Interviewer: The target is the PRD domain of the Bacillus subtilis transcription antiterminator LicT: NIINITKVMQEILSIVKYHFKIEFNEESLHYYRFVTHLKFFAQRLFNGTHMESQDDFLLDTVKEKYHRAYECTKKIQTYIEREYEHKLTSDELLYLTIHIERVVKQA

The starting binder is an antibody Fv: VH: QITLKESGPTLVKPTQTLTLTCTVSGFDRDRLRVNWIRQPPGKALEWLGVILIRGVPQYNAAFMSRLTITKDNSKNQVVLTMNNMDPVDTATYYCARFNDSTSSLAWAYWGQGTLVTVSS VL: DIQMTQSPSSLSASVGDRVTITCKASQDVKKDLAWYQQKPGKAPKLLIYDASTRATGVPDRFSGSGYGTDFTFTISSLQPEDIATYFCQQGLSHPRTFGQGTKLEIK

Folding the sequences together gives this model.
């Protein structure tokens, strides 16, 4: 299970890296928080569970404000849903987008 | 077009191991993935598990201790193995998967089903 | 596990009638709700996915609606070939779970 979690994390990091054409600052706090979030995301993926629900309309605000990060999140959504047959909720899309925005702003 | 076919039908005695093969044919040969679902007579469908495209299985916890799903991409085959069969496991077993052309993971493709009877 | 409860368990209607079947989830499944038709001795056939989207080739008389925990499946004008059992299925969380089915008969 740890091997599969690490593999999912690496896949997502690769999608972000190539979407933005960056190298991560792996010493930054935002990178640490993103990787930590990805670890828990991957755990939920393999457990077939989801984070606790929030208001779906917050995602509409984040889509508009962080549109490039959201475009990257949609690529992650498509890849993960098909590769792991696990639907991502608006809550997952929201937090991925926020984390991606923060981590790429520091790169 | 993707089509799926389960092996069988199968008669199994209590305590024996069930082995079913789902053969997949169609145009997406290197994207082999299958869910297994069963339907006891007159009862609701039960999801057993899935073998993902990368070869990772995921199981319904209720069956996890006696269920193994594997695949062989070169043969386009997915194999379900269930140990310690009991008469309550008598059901029609299906393999199924979603349609790659949609954003949905709902199962658009199903095999015809195979009857597994567990009796002395 | 998320329990899916259908109403009614059986239903008898005349050709041309509007038929309504409901499905309740024990937990929020967002829009991740599918409806299947199953005729005796046959595999289920996907009719509706994502609560309201008709699958390819499914006639207009079949429709679905709902979000969260309460879902409705409707046949606007019942045809003789619609004799079948109908199931809802949630696809959000593991294990995937199904309603107990609604057996539809023609009077």

Where does it sit?

Designer: Mainly on target residues R82 to K87, where a helix runs into a loop, and also near E11, G48 and H50. Target residues have no prefix, while H: and L: mark the binder's heavy and light chains, each numbered sequentially. All structures and outcomes here come from comparing computed complexes, with nothing measured.

Interviewer: Each variant is compared with the parent sequence, the best so far. H:I53 rests on E83, H:F98 rests on E85, and H:D100 grazes R82. Is predicted binding lower or higher after H:I53H + H:F98W + H:D100W?

Designer: Far lower, so the parent sequence stays. The binder cannot be placed reliably. Two tryptophans may crowd CDR-H3, but no single mutation can be blamed.

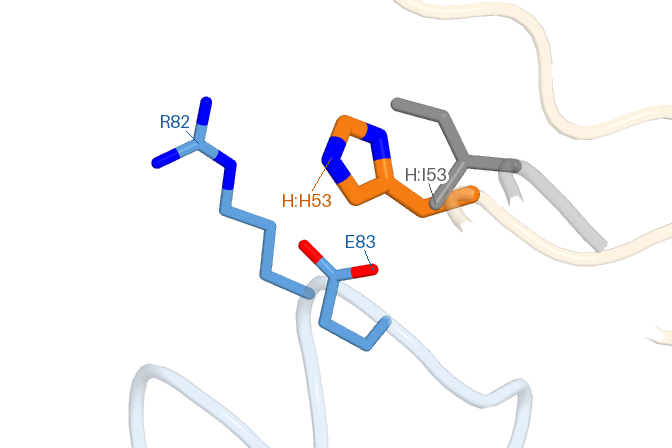
H:I53H near R82 and E83, with the old side chain gray, the new one orange and target residues blue. The close-ups each come from a single predicted structure, whose polar contacts are dashed; a bond that most other predictions lack is treated as absent in the text.

Interviewer: H:R54 pairs with E11 and E83, contacts Y79 and Y84, and lies near the positive K7. L:H94 makes a backbone hydrogen bond with G48. Is H:R54K + L:H94F expected to bind worse?

Designer: No, slightly better, and it becomes the parent sequence. Lysine keeps both salt bridges, and phenylalanine keeps the G48 bond. Less repulsion from K7 may help, though either mutation could be responsible.

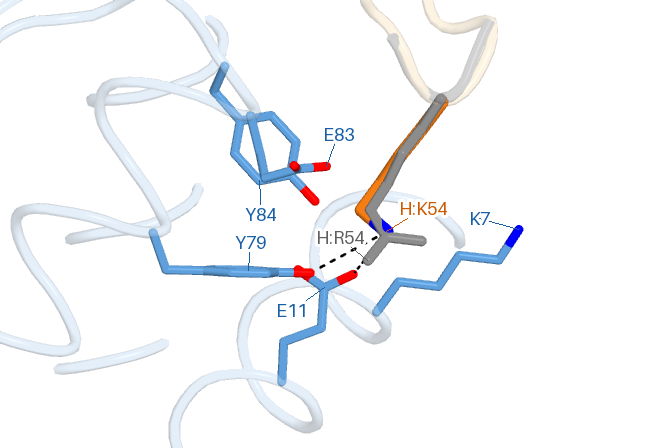
H:R54K with K7, E11, Y79, E83 and Y84.

Interviewer: H:L105 lies against E85, H86 and K87, while L:K30 hydrogen-bonds to S53 and L:R96 to the E85 backbone. Is H:L105K + L:K30T + L:R96K favourable or unfavourable for modelled binding?

Designer: Strongly unfavourable, and it is dropped. No dependable binding arrangement emerges. Disturbing both the packing and the hydrogen bonding around E85 is a plausible cause, but the effects cannot be separated.

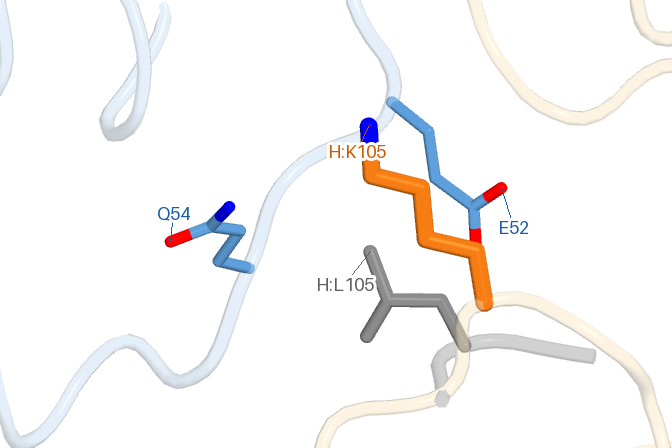
H:L105K near target E52 and Q54, with the old binder laid onto the new pose.

Interviewer: H:D100 hydrogen-bonds to R82 through its backbone. What does H:D100Q do to predicted affinity?

Designer: Leaves it about the same, so aspartate stays. Glutamine makes the same bond, which probably depends little on the side chain. Elsewhere, H:V56 comes against F46.

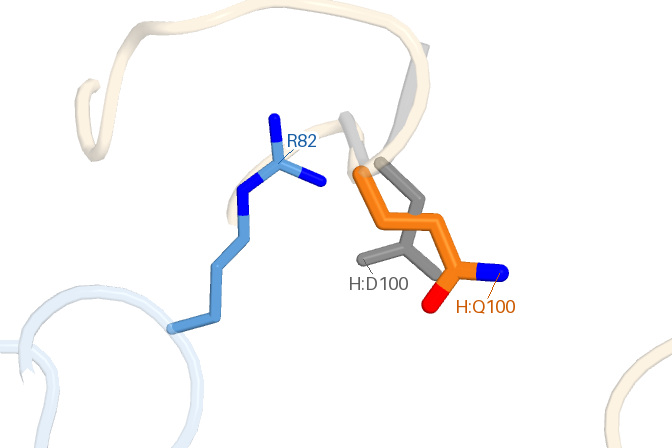
H:D100Q beside R82.

Interviewer: H:R33, in CDR-H1, bonds to the R82 backbone, and H:L52, in CDR-H2, covers Y84 and E85. How would you categorise H:R33S + H:L52Q?

Designer: Affinity-neutral in the prediction, and not kept. Serine hydrogen-bonds to E85, glutamine bonds to the Y84 backbone, and CDR-H2 gains contacts with F46. H:K54 loses its E83 salt bridge, so gains and losses may cancel.

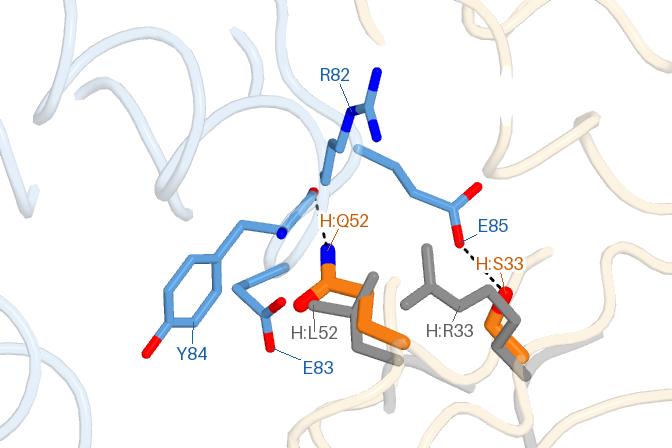
H:R33S + H:L52Q with R82, E83, Y84 and E85.

Interviewer: H:V34 has no stable target contact, H:Q58 skims L45 and F46, and L:G91 just reaches K87. Is computed binding lower or higher after H:V34A + H:Q58H + L:G91D?

Designer: Neither, essentially, and the parent sequence stands. Histidine settles against F46, while the other two positions stay peripheral. A new salt bridge from L:D32 to K87 may be offset by H:K54 letting go of Y79 and E83.

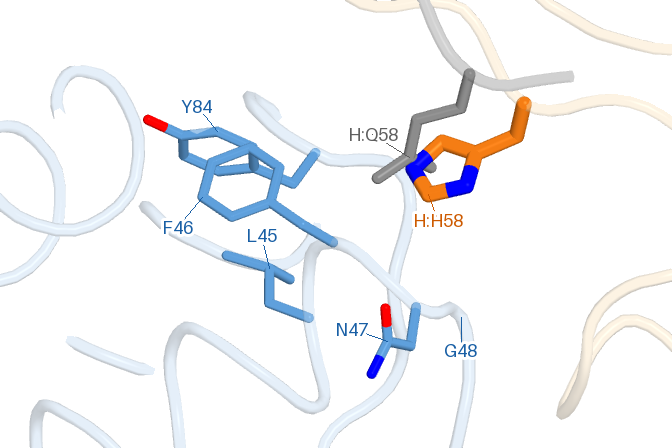
H:Q58H with L45, F46, N47, G48 and Y84.

Interviewer: Back to H:R33 and its bond to the R82 backbone. Is H:R33S alone expected to bind worse?

Designer: No, better, and it joins the parent sequence. Serine hydrogen-bonds to E85, H:V56 and H:Q58 engage F46, and L:D32 pairs with K87, although H:K54 loses its E83 salt bridge. A small polar residue probably lets the surrounding loops seat more closely. The comparison also suggests that H:L52Q cancels this benefit in the earlier pair.

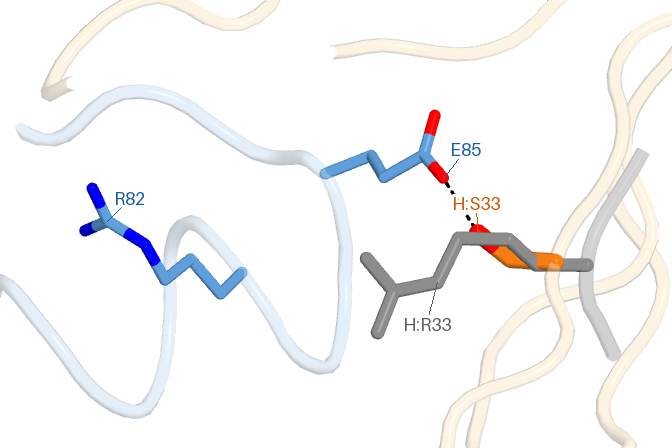
H:R33S with R82 and E85.

Interviewer: H:L52 still covers Y84 and E85, H:D100 now has a salt bridge as well as its backbone bond to R82, and L:G91 grazes K87. Is H:L52A + H:D100E + L:G91Y favourable or unfavourable?

Designer: Favourable for predicted binding, and all three are carried forward. Alanine still touches Y84, while glutamate only brushes R82 and tyrosine only brushes K87. Some contacts with R82, S53 and H50 go, but H:I53 and H:K54 gain backbone-to-backbone hydrogen bonds with E83. The smaller alanine may let CDR-H2 approach, though no variant isolates it.

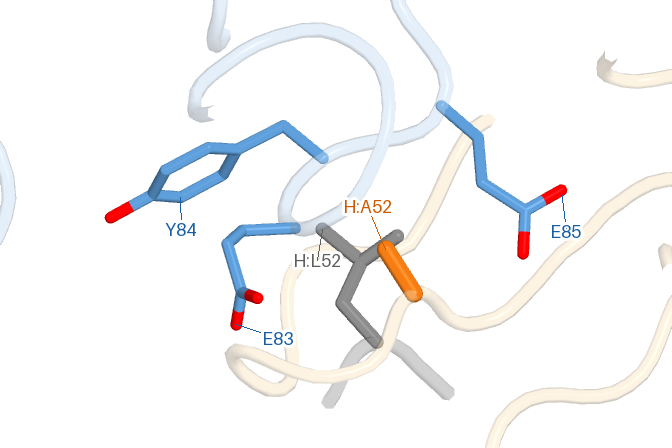
H:L52A with E83, Y84 and E85.

Interviewer: With H:E100 hardly reaching R82, what does H:E100Y do to modelled affinity?

Designer: Leaves it essentially alone, so glutamate remains. Tyrosine lies against R82, bonds to it through the backbone and hydrogen-bonds to E83. Meanwhile H:R31 loses its salt bridge with E83, so this may simply exchange one set of contacts for another.

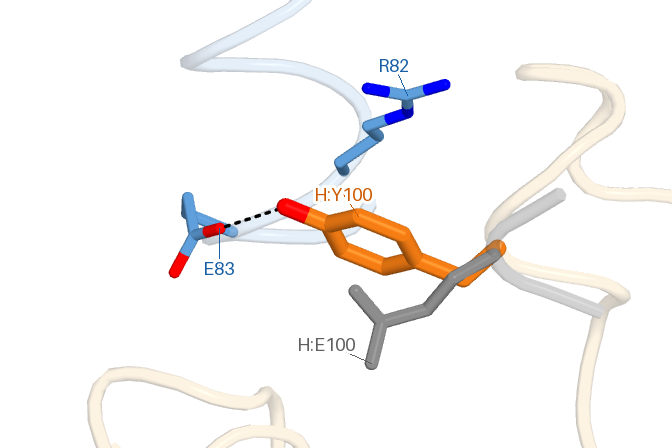
H:E100Y with R82 and E83.

Interviewer: H:V56 sits against F46 and Y84, and L:L92 lightly touches H50 and K87. Which category fits H:V56Y + L:L92Q?

Designer: Predicted affinity-neutral, and neither is retained. Tyrosine keeps F46 but trades Y84 for N1, and glutamine bonds to H50 through its backbone. The larger ring seems to relocate the packing without improving it.

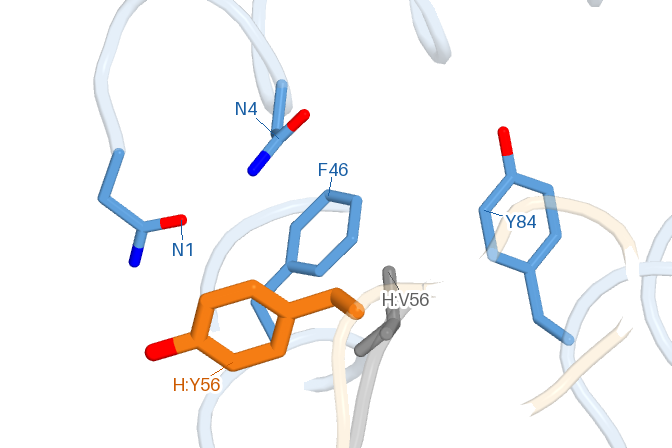
H:V56Y with N1, N4, F46 and Y84.

Interviewer: H:A52 touches Y84, and H:Q58 hydrogen-bonds to the backbone of L45, F46 and G48. Is predicted binding lower or higher after H:A52K + H:Q58V?

Designer: Much lower, so both are discarded. Valine cannot replace the amide's hydrogen bonds and makes no lasting contact. Lysine reaches the Y84 backbone and E85, but H:N35 loses its bond to E85 and H:I53 shifts from E83 to E85. Crowding at H:52 and lost anchoring at H:58 could both contribute.

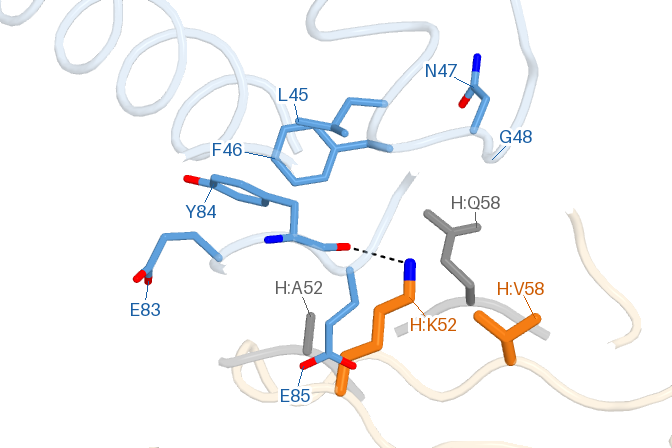
H:A52K + H:Q58V with L45 to G48 and E83 to E85.

Interviewer: L:D32 forms a salt bridge with K87, and L:S93 rests on H50. Is L:D32Q + L:S93M expected to bind worse?

Designer: No, about equally, and the parent sequence is unchanged. Glutamine touches K87 and hydrogen-bonds to it, while methionine maintains the H50 contact. A neutral polar partner appears sufficient for K87.

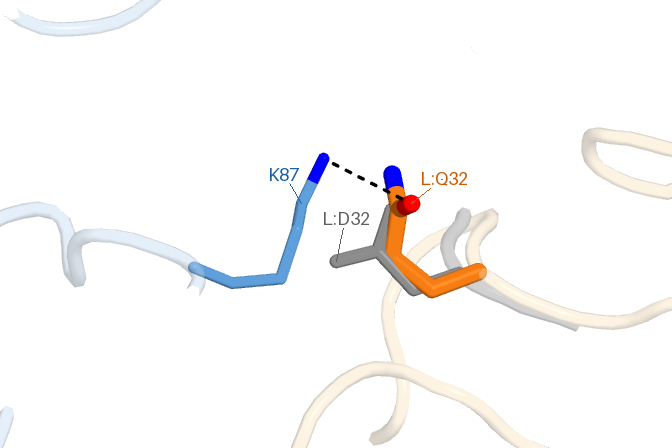
L:D32Q beside K87.

Interviewer: Is L:D32W, which replaces that same partner of K87 in CDR-L1, favourable or unfavourable?

Designer: Neither; predicted binding looks unchanged, and it is not adopted. Tryptophan gives up the salt bridge but still lies against K87. Contact between the ring and the lysine's hydrocarbon stretch may compensate.

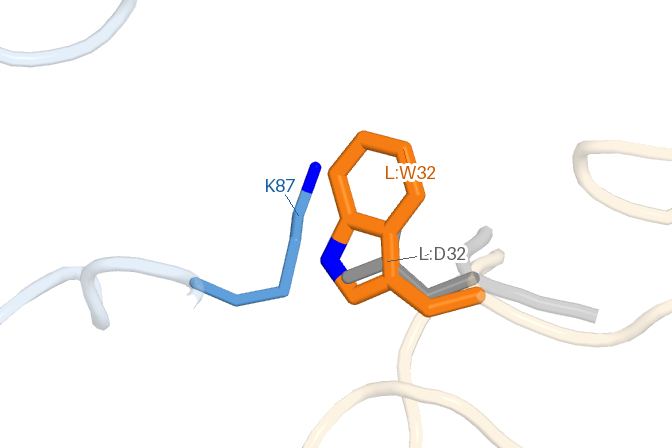
L:D32W beside K87.

Interviewer: And what does L:D32Y, in place of that salt-bridging aspartate, do to computed affinity?

Designer: Leaves it much as it is, so aspartate stays. Tyrosine also rests against K87. Together, these substitutions suggest that the position tolerates varied side chains and needs no negative charge.

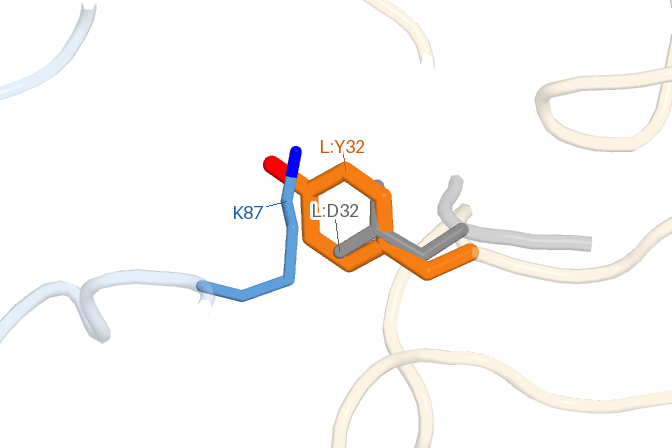
L:D32Y beside K87.

Interviewer: H:K54 pairs with E11, lies against E83 and Y84, and shares a backbone bond with E83. How would you categorise H:K54M?

Designer: Slightly affinity-reducing in the prediction, so lysine is kept. Methionine preserves the packing and backbone bond and also touches K7, but cannot form the E11 salt bridge. That missing charge probably accounts for the small cost.

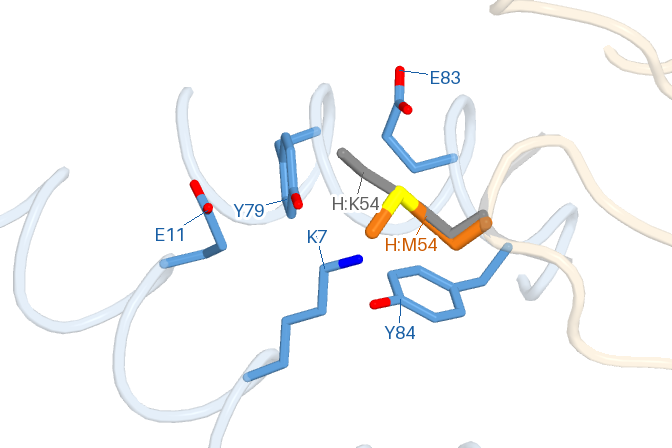
H:K54M with K7, E11, Y79, E83 and Y84.

Interviewer: H:F98, in CDR-H3, presses against R82 and E85, while L:V29 has no consistent target contact. Is modelled binding lower or higher after H:F98R + L:V29I?

Designer: Lower, and the pair is dropped. Arginine only grazes R82 and E85, isoleucine stays off the interface, and H:N35 loses its E85 bond. Losing the ring is the likelier cause, though this variant cannot establish that. A nearby glutamate does not guarantee arginine a salt bridge.

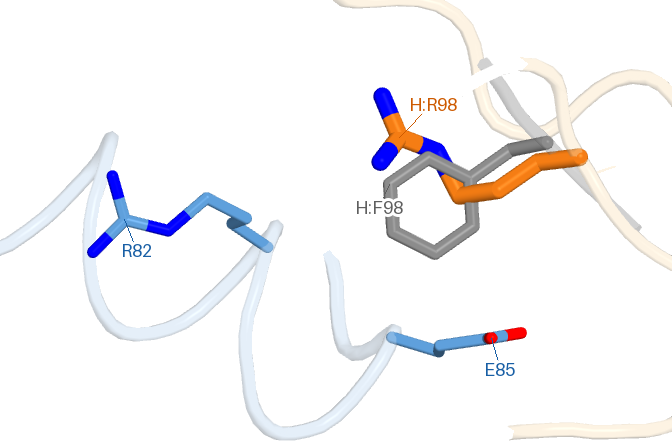
H:F98R with R82 and E85.

Interviewer: L:K30 now forms a salt bridge with D56. Is L:K30S expected to bind worse?

Designer: No, about equally, and lysine stays. Serine makes no stable target contact. The bridge may be worth little, as exposed ones often are, or new contacts between H:E100 and R82 may make up for it.

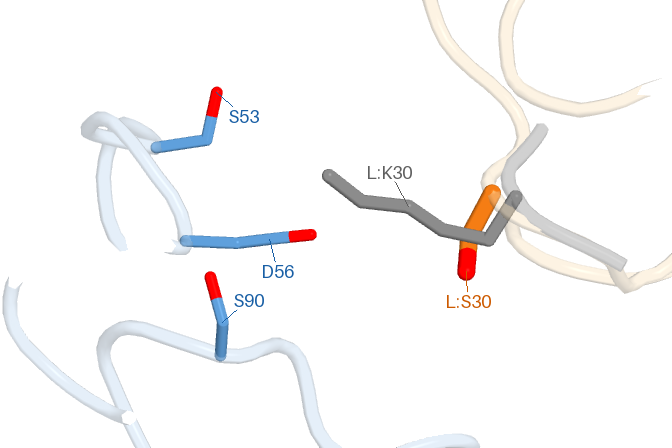
L:K30S with target S53, D56 and S90.

Interviewer: Returning to H:K54, with its E11 salt bridge and its contacts with E83 and Y84, is H:K54I favourable or unfavourable?

Designer: Unfavourable for predicted binding, and not kept. Like methionine, isoleucine holds E83 and Y84 but loses E11. Its cost is clearer, perhaps because a short, branched side chain imitates lysine less well than a long, flexible one.

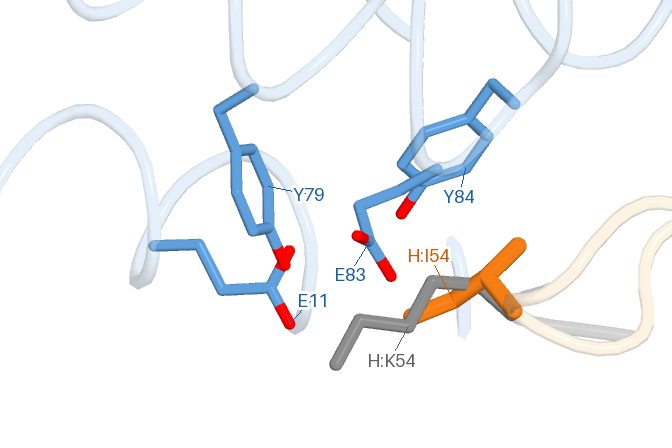
H:K54I with E11, Y79, E83 and Y84.

Interviewer: What does H:F98N do to predicted affinity, given that the ring rests on R82 and E85?

Designer: Reduces it slightly, so phenylalanine stays. Asparagine scarcely reaches E85, and H:S33 loses its bond to that glutamate. As with the arginine variant, the ring seems to supply packing and support the neighbouring hydrogen bonds to E85.

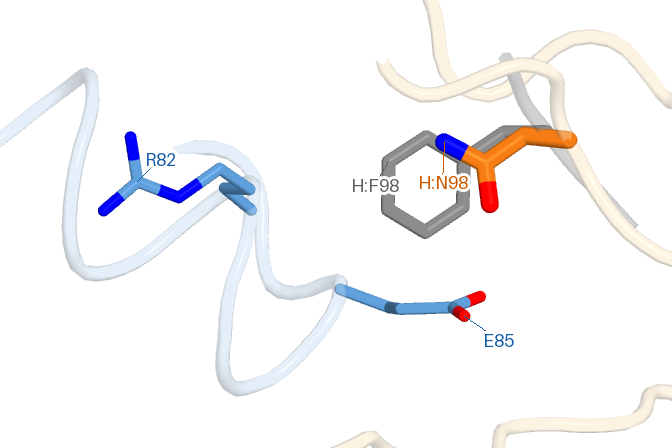
H:F98N with R82 and E85.

Interviewer: Which design ranks best overall?

Designer: The one carrying H:R33S + H:L52A + H:R54K + H:D100E + L:G91Y + L:H94F. It has a confidently modelled interface and is predicted to bind far better than the start: VH: QITLKESGPTLVKPTQTLTLTCTVSGFDRDRLSVNWIRQPPGKALEWLGVIAIKGVPQYNAAFMSRLTITKDNSKNQVVLTMNNMDPVDTATYYCARFNESTSSLAWAYWGQGTLVTVSS VL: DIQMTQSPSSLSASVGDRVTITCKASQDVKKDLAWYQQKPGKAPKLLIYDASTRATGVPDRFSGSGYGTDFTFTISSLQPEDIATYFCQQYLSFPRTFGQGTKLEIK

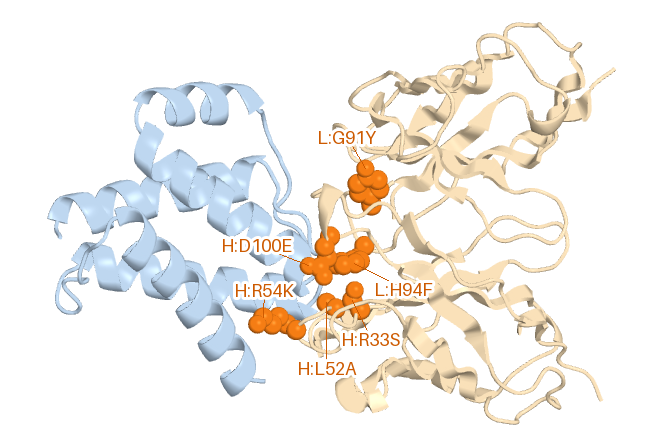
The whole final complex, with the target pale blue, the binder pale orange and side chains that differ from the start as orange spheres.

Interviewer: What does this target want from a binder?

Designer: The predictions favour surrounding E85 with small hydrogen-bond donors at H:S33 and H:N35 and an aromatic ring at H:F98. Hydrophobic H:L105 and the bond from L:R96 to the E85 backbone complete that patch, though neither is tested alone. In CDR-H2, they favour a flexible positive residue at H:54 facing E11 and, less certainly, a small residue at H:52, backbone pairing with E83 and a polar side chain at H:58 beside L45 to G48.

L:30, L:32 and H:100 look tolerant, and extra contacts there bring no clear predicted gain. The predictions argue against arginine at H:33, hydrophobic replacements at H:54 and removing the ring at H:98. They also warn against the combined mutations that add bulk around R82 to E85, put lysines at H:105 and L:96, or enlarge H:52 while stripping H:58 of its hydrogen bonds.